Substitutions in an antibody Fv designed against YhbY

The starting design is an antibody Fv modelled against YhbY, a bacterial RNA-binding protein involved in ribosome assembly. Its heavy and light chain loops lie across helices, strands and loops rich in lysine and arginine. None of these binders was made or assayed, so structures and binding effects alike are predictions.

Target sequence: MKSDQKKLLRAQAHALKPVVITGQAGLSEAVLNEINLALEHHELIKVRLNAADREARKEMSDRICTELKAELVQTLGHIAVIYRLNPEKH

Starting design: VH: EVQLVQSGAEVKKPGSSVKVSCKASGGTFSDLIFSWVRQAPGQGLEWMGVIYVYDGKPNYAQKFQGRVTITADESTSTAYMELSSLRSEDTAVYYCARKEYDDDGPPYWGQGTLVTVSS VL: NFMLTQPHSVSESPGKTVTISCTRSSGSSGDYTIQWYQQRPGSAPTTVIYEAKYRASGVPDRFSGSIDSSSNSASLTISGLKTEDEADYYCQSDDHVDEIEVFGGGTKLTVL

Predicted structure:
């Protein structure tokens, strides 16, 4: 992702509310499916990552981006902002 | 190296305004988040507001809404806090603190700026 | 919005262990970031713990942080107390969705 695009996406994400919150099971298959659907609908979303520590949260965000072919825009505490272009919306 | 250097102490009359600066070095300024916090003599830390540099949009504590203006200037790598309609109760040390996106490191604090409001 | 409640003061002898609590007023939805700041008299605050349990660079490992989601609280623990640990300690939480910050009232630690 180019630096200028990332900066624009950060500004667009500023007012968003989390659309998906990981539960006790962490990053389950059901949670990944929910994130995938949210990316298809909105392209740019916030996910609250509930994990034991910062390292586990990083592993979650890395897994989301790898498995869903999405890009990490930013992290702030427990919030990850992720993006995936949906060509069919353009 | 991360450094935050604030402007010097100021003495102000009631009804005037003060603008405190916070020059940041280290890191990429557009990735920074600045918080402004004050401390009256003998009192605790009181949050005033925050600014996210990349979009220039601040958010203020309810108590200061309408009197505080927080800005950031990318060309000088400097954040500003302006407090208007000063009263004696606004006598405090004013701090800036910074965080960085994607950097899970600690917040860093400026040295503080004493603002004294006296008639 | 929520509040963070800390004890007003704590004291303990050199070499002993002290724990400072920080309790959030809202319910158990509890996924907030927590920072701990140390402020010595006449000085600016410095970060000792961030994200509940990580020590800032240069902070001795006798400082530790923890959370207890069931009681909606965080704790700063200082073991092997030294007279130089005498300071005010503040907890602080971020809400990055609503873009607000909340500070606890502060705790004065006295090392007798």
């Amino acid at each position: 992702m180019k630096s200028d695009q990332k900066k624009l996406l950060r500004a667009q994400a500023h007012a968003l509310k989390p659309v998906v919150i990981t539960g006790q099971a962490g990053l389950s298959e059901a949670v990944l499916n929910e994130i995938n659907l949210a990316l298809e609908h909105h392209e740019l979303i916030k996910v609250r990552l509930n994990a034991a520590d910062r390292e586990a949260r990083k592993e979650m965000s890395d897994r989301i981006c790898t498995e869903l072919k999405a890009e990490l825009v930013q992290t702030l505490g427990h919030i990850a902002v992720i993006y995936r272009l949906n060509p069919e919306k353009h | 190296e991360v450094q935050l250097v604030q402007s010097g102490a100021e003495v102000k009359k009631p009804g005037s305004s003060v603008k405190v600066s916070c020059k940041a070095s280290g890191g990429t300024f557009s990735d920074l988040i600045f918080s402004w916090v004050r401390q009256a003599p003998g009192q605790g830390l009181e949050w005033m507001g925050v600014i996210y540099v990349y979009d220039g949009k601040p958010n203020y504590a309810q108590k200061f809404q309408g009197r505080v203006t927080i800005t950031a200037d990318e060309s000088t790598s400097t954040a500003y806090m302006e407090l208007s309609s000063l009263r004696s109760e606004d006598t405090a040390v004013y701090y800036c603190a910074r965080k960085e996106y994607d950097d899970d490191g600690p917040p860093y604090w400026g040295q503080g700026t004493l603002v004294t409001v006296s008639s | 919005n929520f509040m963070l409640t800390q004890p007003h003061s704590v004291s303990e002898s050199p070499g002993k262990t002290v724990t400072i609590s920080c309790t959030r007023s809202s319910g158990s939805s509890g996924d907030y970031t927590i920072q701990w700041y140390q402020q010595r008299p006449g000085s600016a605050p410095t970060t000792v713990i961030y994200e509940a349990k990580y020590r800032a660079s240069g902070v001795p490992d006798r400082f530790s942080g923890s959370i207890d989601s069931s009681s909606n609280s965080a704790s700063l623990t200082i073991s092997g107390l030294k007279t130089e640990d005498e300071a005010d300690y503040y907890c602080q939480s971020d809400d990055h969705v609503d873009e607000i910050e909340v500070f606890g009232g502060g705790t004065k630690l006295t090392v007798l």

Numbering runs sequentially along each chain. Binder residues are marked heavy or light, and all others belong to the target.

Heavy Asp31, Tyr52, Tyr54 and Asp55, with light Glu99, face the target helix bearing Arg10 and His14. Heavy Tyr101 and Asp102 reach both Arg10 and the strand from Gln74 to Leu76. Light Glu51, Lys53 and Asp98 form salt bridges with target Arg57, Asp53 and Lys17, respectively.

Problem 1. What follows from pairing light Tyr32→Leu in CDR-L1 with light Val97→Glu in CDR-L3?

Solution. Predicted binding is about the same, and the starting design stays. Light position 32 loses a faint contact with target His78. Light Glu97 still rests on Pro18, but trades the valine's packing against Lys17 and Ile79 for a backbone hydrogen bond to Lys17 and a salt bridge with Arg48. These gains and losses may cancel.

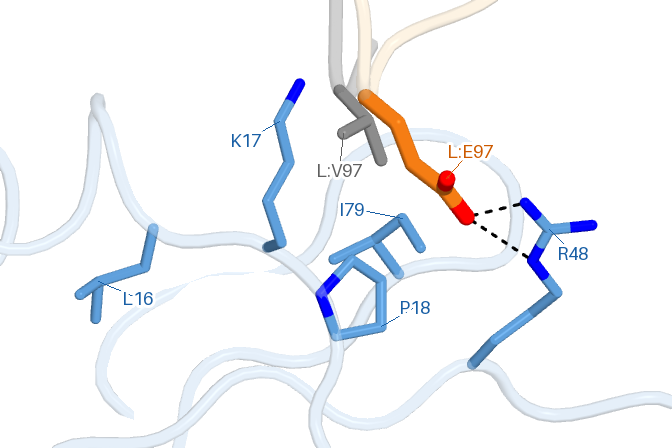
Light Val97→Glu is shown with the old side chain gray, the new one orange, and target residues including Lys17, Pro18, Arg48 and Ile79 blue. Each close-up shows one of several predicted models, with close polar atoms joined by dashes; the description keeps to bonds found in a majority of the models.

Problem 2. How does light Tyr32→Asp fare alone?

Solution. It is expected to bind much like the start and is not kept. Aspartate, like tyrosine, only grazes target His78, which suggests that this position contributes little here. Elsewhere, heavy Tyr52 settles against Leu76.

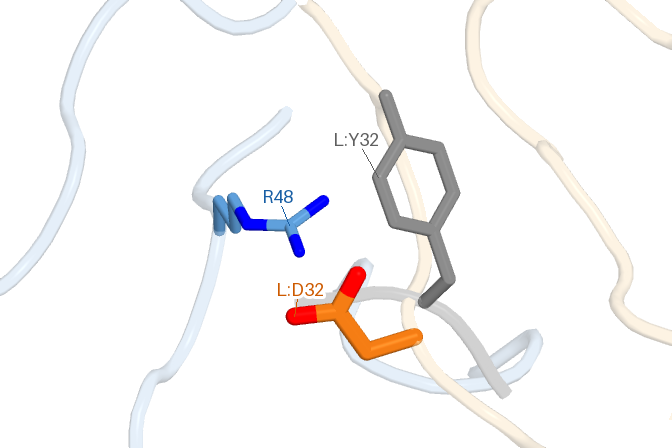
Light Tyr32→Asp is shown with target Arg48.

Problem 3. What does heavy Asp55→Ser do in CDR-H2?

Solution. It leaves predicted binding essentially unchanged and is set aside. Serine stays against target His14 without the aspartate's hydrogen bond, so that bond seems dispensable. Heavy Tyr52 gains contact with Leu76, while light Glu99 stops packing against His14.

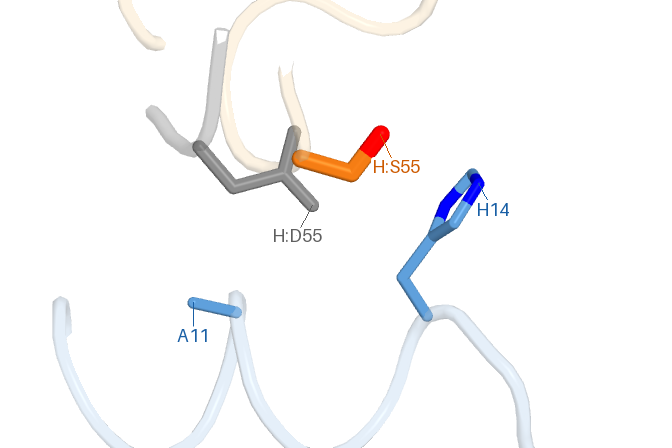
Heavy Asp55→Ser appears with target Ala11 and His14.

Problem 4. This round combines heavy Asp102→Tyr in CDR-H3 with light Lys53→Tyr in CDR-L2. What is the effect?

Solution. The pair is predicted to impair binding severely and is dropped. In the start, heavy Asp102 forms a salt bridge with target Arg10 and hydrogen-bonds to the Thr75 backbone through both its side chain and its own backbone. Light Lys53 pairs with target Asp53. The variant cannot be placed reliably, so its contacts are unknown. Loss of the charge pairs is a plausible cause, but neither substitution can be singled out.

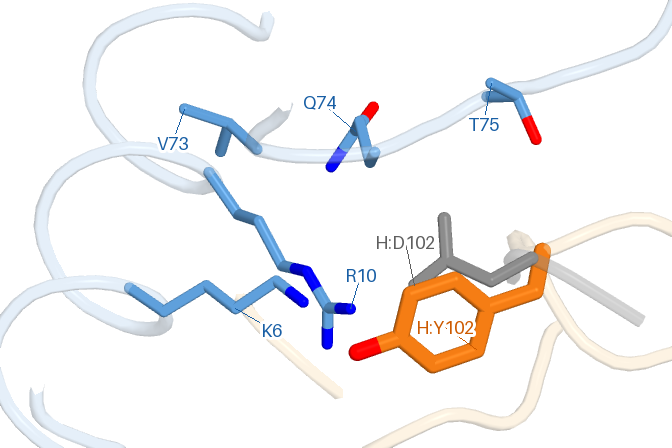
Heavy Asp102→Tyr is laid onto the earlier design's pose, with target Arg10, Gln74 and Thr75.

Problem 5. What happens with heavy Asp102→Lys?

Solution. This variant is expected to be a weaker binder, so the start remains the best design so far. No dependable bound arrangement emerges. Lysine probably suits the site poorly because it brings positive charge toward target Arg10, and its side chain cannot accept a hydrogen bond from the Thr75 backbone.

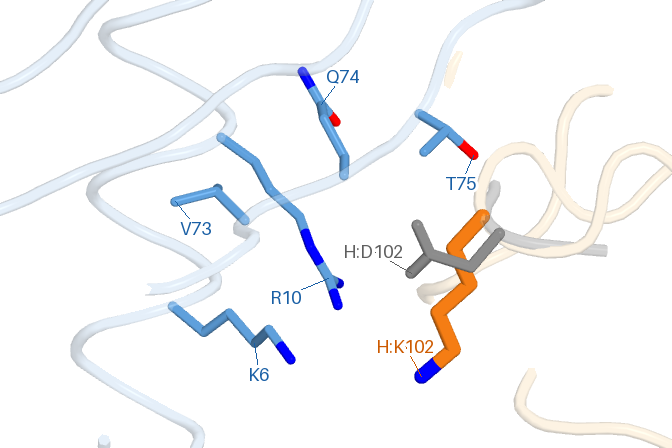
Heavy Asp102→Lys is drawn with target Lys6, Arg10 and Thr75.

Problem 6. How does the design respond to heavy Tyr54→Gly in CDR-H2?

Solution. Predicted binding holds about level, and the substitution is not kept. The tyrosine lies against target Lys7, Arg10 and Ala11, whereas glycine merely brushes Lys7. Either the ring adds little in this design, or new packing of heavy Tyr52 against Leu76 makes up for it.

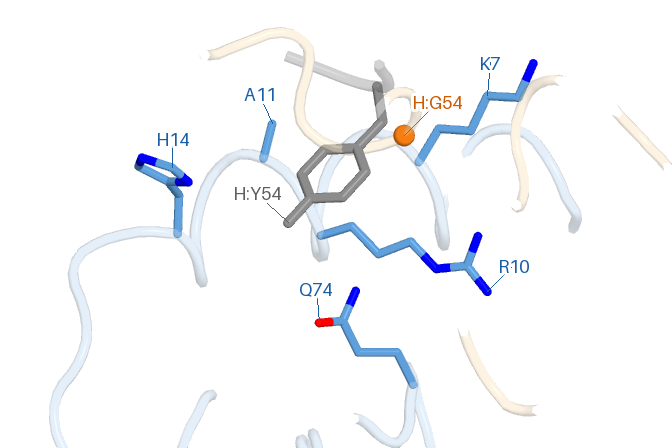
Heavy Tyr54→Gly is shown with target Lys7, Arg10 and Ala11.

Problem 7. What comes of light Asp31→Glu in CDR-L1?

Solution. No real change in binding is predicted, so the aspartate stays. Its hydrogen bond to target Asn50 and backbone hydrogen bond to His78 give way to a salt bridge between the longer glutamate and Arg48, apparently an even exchange.

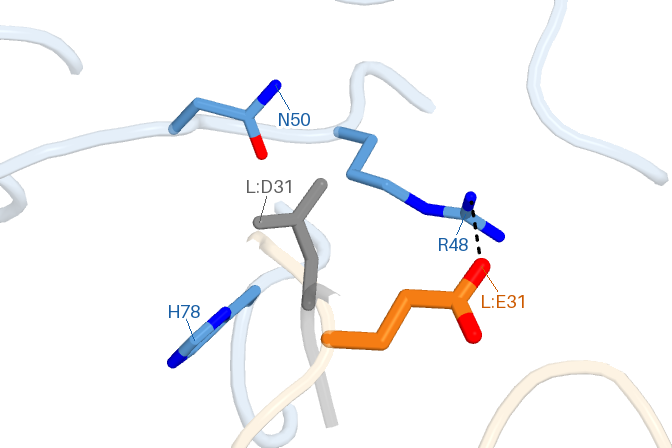
Light Asp31→Glu appears with target Arg48, Asn50 and His78.

Problem 8. How does light Tyr32→Thr compare with the best design so far?

Solution. The two are expected to bind similarly, and the start is retained. Threonine skims target His78 just as tyrosine does. Heavy Lys57 comes to rest against His14, without evident benefit.

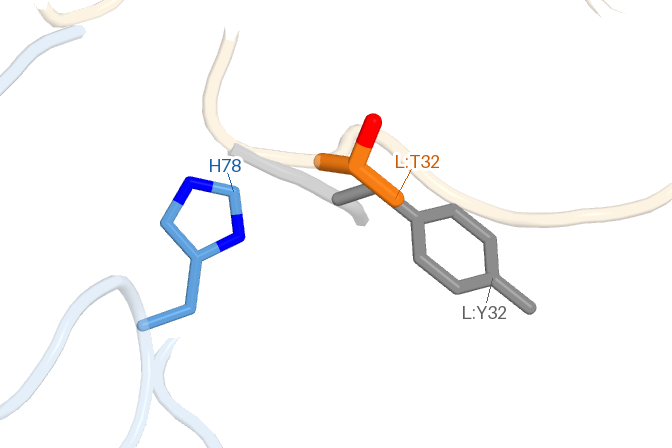
Light Tyr32→Thr is drawn with target His78.

Problem 9. What is the effect of heavy Asp55→Phe?

Solution. Phenylalanine is predicted to impair binding and is not adopted. The aspartate touches and hydrogen-bonds to target His14, while the variant's placement is too uncertain to read. Since serine gives up the same bond at no apparent cost, the ring's bulk or nonpolar character is the likelier cause.

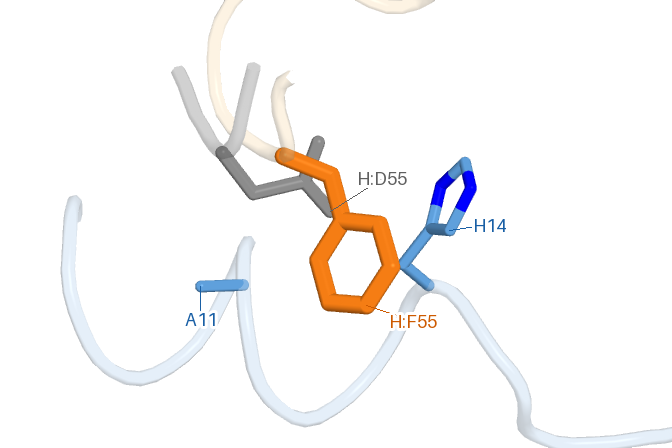
Heavy Asp55→Phe is shown with target Ala11 and His14.

Problem 10. What does heavy Tyr101→Glu do in CDR-H3?

Solution. It is predicted to improve binding, making this the best design so far. The tyrosine lies against target Arg10, Gln74 and Leu76. Glutamate keeps the packing with Arg10, forms salt bridges with Lys6 and Arg10, and hydrogen-bonds to Gln74. An acid appears to suit this basic patch better than a ring, even though neighbouring heavy Asp102 loses its own bridge to Arg10.

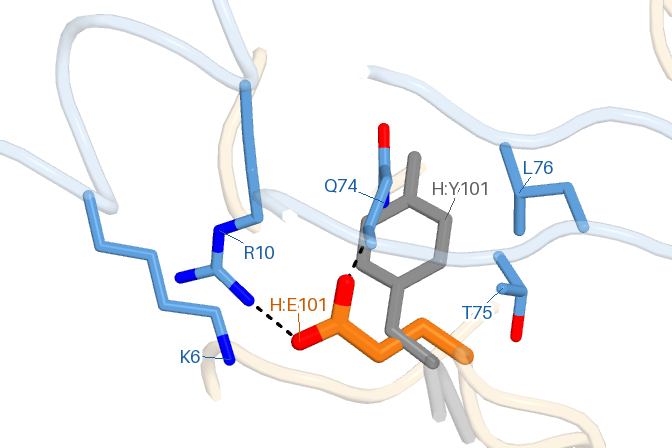
Heavy Tyr101→Glu appears with target Lys6, Arg10, Gln74 and Leu76.

Problem 11. With heavy Glu101 in place, how does light Glu99→Phe in CDR-L3 fare?

Solution. A stronger binder is expected, and the substitution is carried forward. Glutamate both touches and hydrogen-bonds to target His14, while phenylalanine keeps only the packing. Heavy Tyr54 gains a hydrogen bond to His14 as heavy Asp55 loses one. Light Val97 adds a backbone hydrogen bond to Lys17, and heavy Asp104 loses its salt bridge with Arg54. The benefit may come from an aromatic ring fitting the histidine better, from the surrounding shifts, or from both.

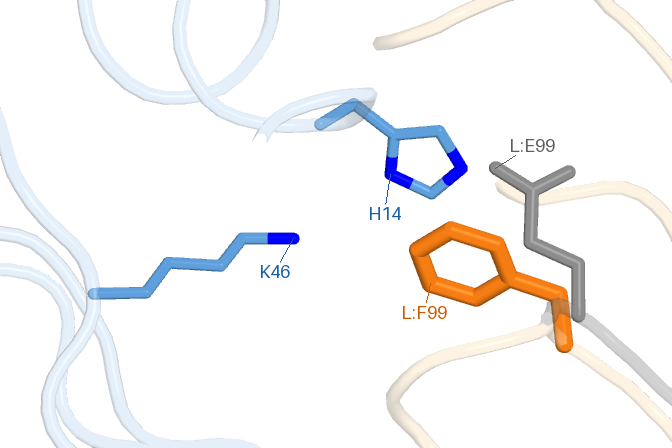
Light Glu99→Phe is drawn with target His14 and Lys46.

Problem 12. What follows from heavy Tyr54→Arg?

Solution. The variant is expected to be a much weaker binder, so tyrosine stays. In the best design so far, that tyrosine rests on target Arg10 and His14 and hydrogen-bonds to His14 and Gln74. Arginine keeps only the Arg10 contact, placing like charges together. Other shifts, including a restored bridge from heavy Asp102 to Arg10, do not compensate. The tolerance for glycine in round 6 points toward repulsion, although the tyrosine now also has hydrogen bonds to lose.

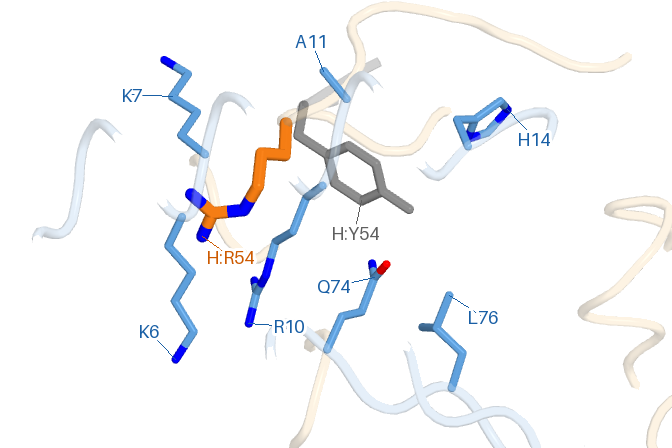
Heavy Tyr54→Arg is shown with target Arg10, His14 and Gln74.

Problem 13. What happens when heavy Glu101→Asp accompanies light Tyr32→Leu?

Solution. Predicted binding scarcely moves, and neither is kept. The shorter acid retains the salt bridge with target Arg10 and the hydrogen bond to Gln74, but not the bridge to Lys6, which may therefore matter less. Light Leu32, like the tyrosine, hardly meets His78. Elsewhere, heavy Asp102 loses a hydrogen bond to Thr75, while heavy Asp103 gains packing against Leu76 and light Glu51 against Arg54.

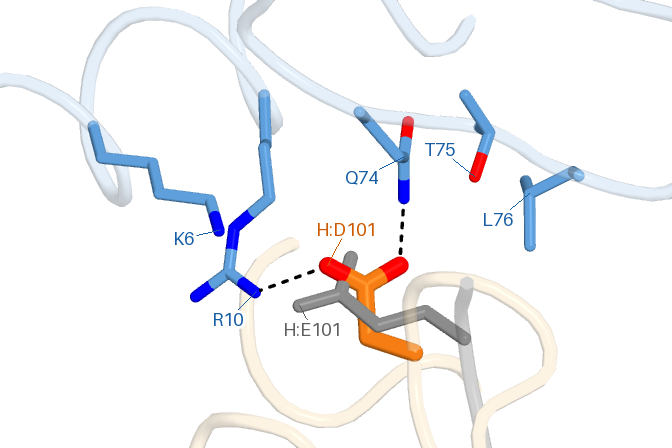
Heavy Glu101→Asp appears with target Lys6, Arg10 and Gln74.

Problem 14. How do heavy Asp31→Tyr in CDR-H1 and light Gly30→Tyr in CDR-L1 fare together?

Solution. They are predicted to impair binding and are both discarded. Heavy Tyr31 leans on target Arg10 but cannot replace the aspartate's salt bridge. Light position 30 exchanges a glancing contact with Arg48 for a backbone hydrogen bond to His78. Among other shifts, heavy Tyr54 loses its hydrogen bond to Gln74. The missing salt bridge is a reasonable suspect, though this round does not separate the substitutions.

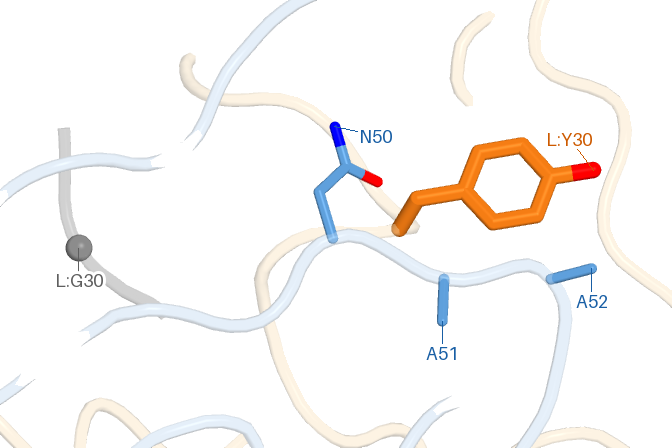
Light Gly30→Tyr is shown with target Asn50, Ala51 and Ala52, with the old binder laid onto the new pose.

Problem 15. What results from combining heavy Asp55→Ser with light Tyr32→Asp?

Solution. Together they are predicted to improve binding, and both are kept. Heavy Ser55 preserves the packing against target His14, while light Asp32 turns a marginal contact with His78 into a hydrogen bond. Heavy Tyr54 and Glu101 gain packing against target Gln74, and heavy Lys57 against His14. Each substitution alone is neutral in the starting design, so the gain may depend on their pairing or on the substitutions adopted since.

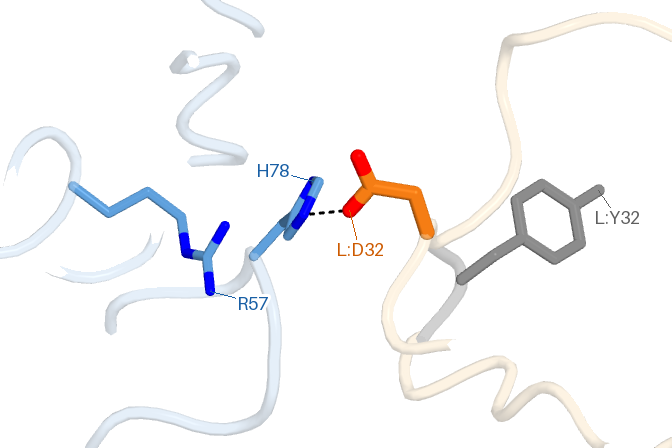
Light Tyr32→Asp is drawn with target Arg57 and His78.

The best design overall carries heavy Asp55→Ser, heavy Tyr101→Glu, light Tyr32→Asp and light Glu99→Phe. It is expected to be a far stronger binder than the start, and its interface is modelled with confidence.

Final design: VH: EVQLVQSGAEVKKPGSSVKVSCKASGGTFSDLIFSWVRQAPGQGLEWMGVIYVYSGKPNYAQKFQGRVTITADESTSTAYMELSSLRSEDTAVYYCARKEEDDDGPPYWGQGTLVTVSS VL: NFMLTQPHSVSESPGKTVTISCTRSSGSSGDDTIQWYQQRPGSAPTTVIYEAKYRASGVPDRFSGSIDSSSNSASLTISGLKTEDEADYYCQSDDHVDFIEVFGGGTKLTVL

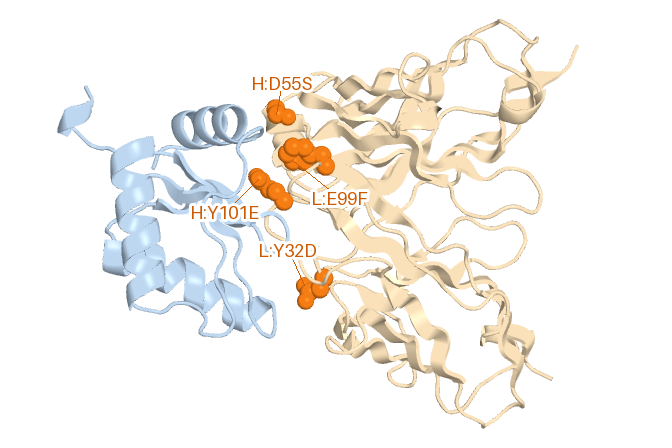
The whole final complex shows the target in pale blue and the binder in pale orange, with side chains that differ from the start as orange spheres.

Against this target, the predictions favor acidic side chains around Arg10 and the nearby strand. These are aspartate at heavy 31, glutamate or apparently aspartate at heavy 101 to engage Arg10 and Gln74, and aspartate at heavy 102 to hold Thr75. Around target His14 they favor the aromatic rings of heavy Tyr52, heavy Tyr54 and light Phe99, with a small polar residue at heavy 55.

The favored design also has light Asp32 hydrogen-bonded to His78, a contact that depends on context. It keeps light His96 against Leu76, light Val97 against Pro18 and Ile79, and the salt bridges of light Glu51, Lys53 and Asp98, though no round isolates their worth. The predictions argue against positive charge at heavy 54 or 102, a bulky ring at heavy 55 and, less certainly, tyrosine in place of the acids at heavy 31 and 102.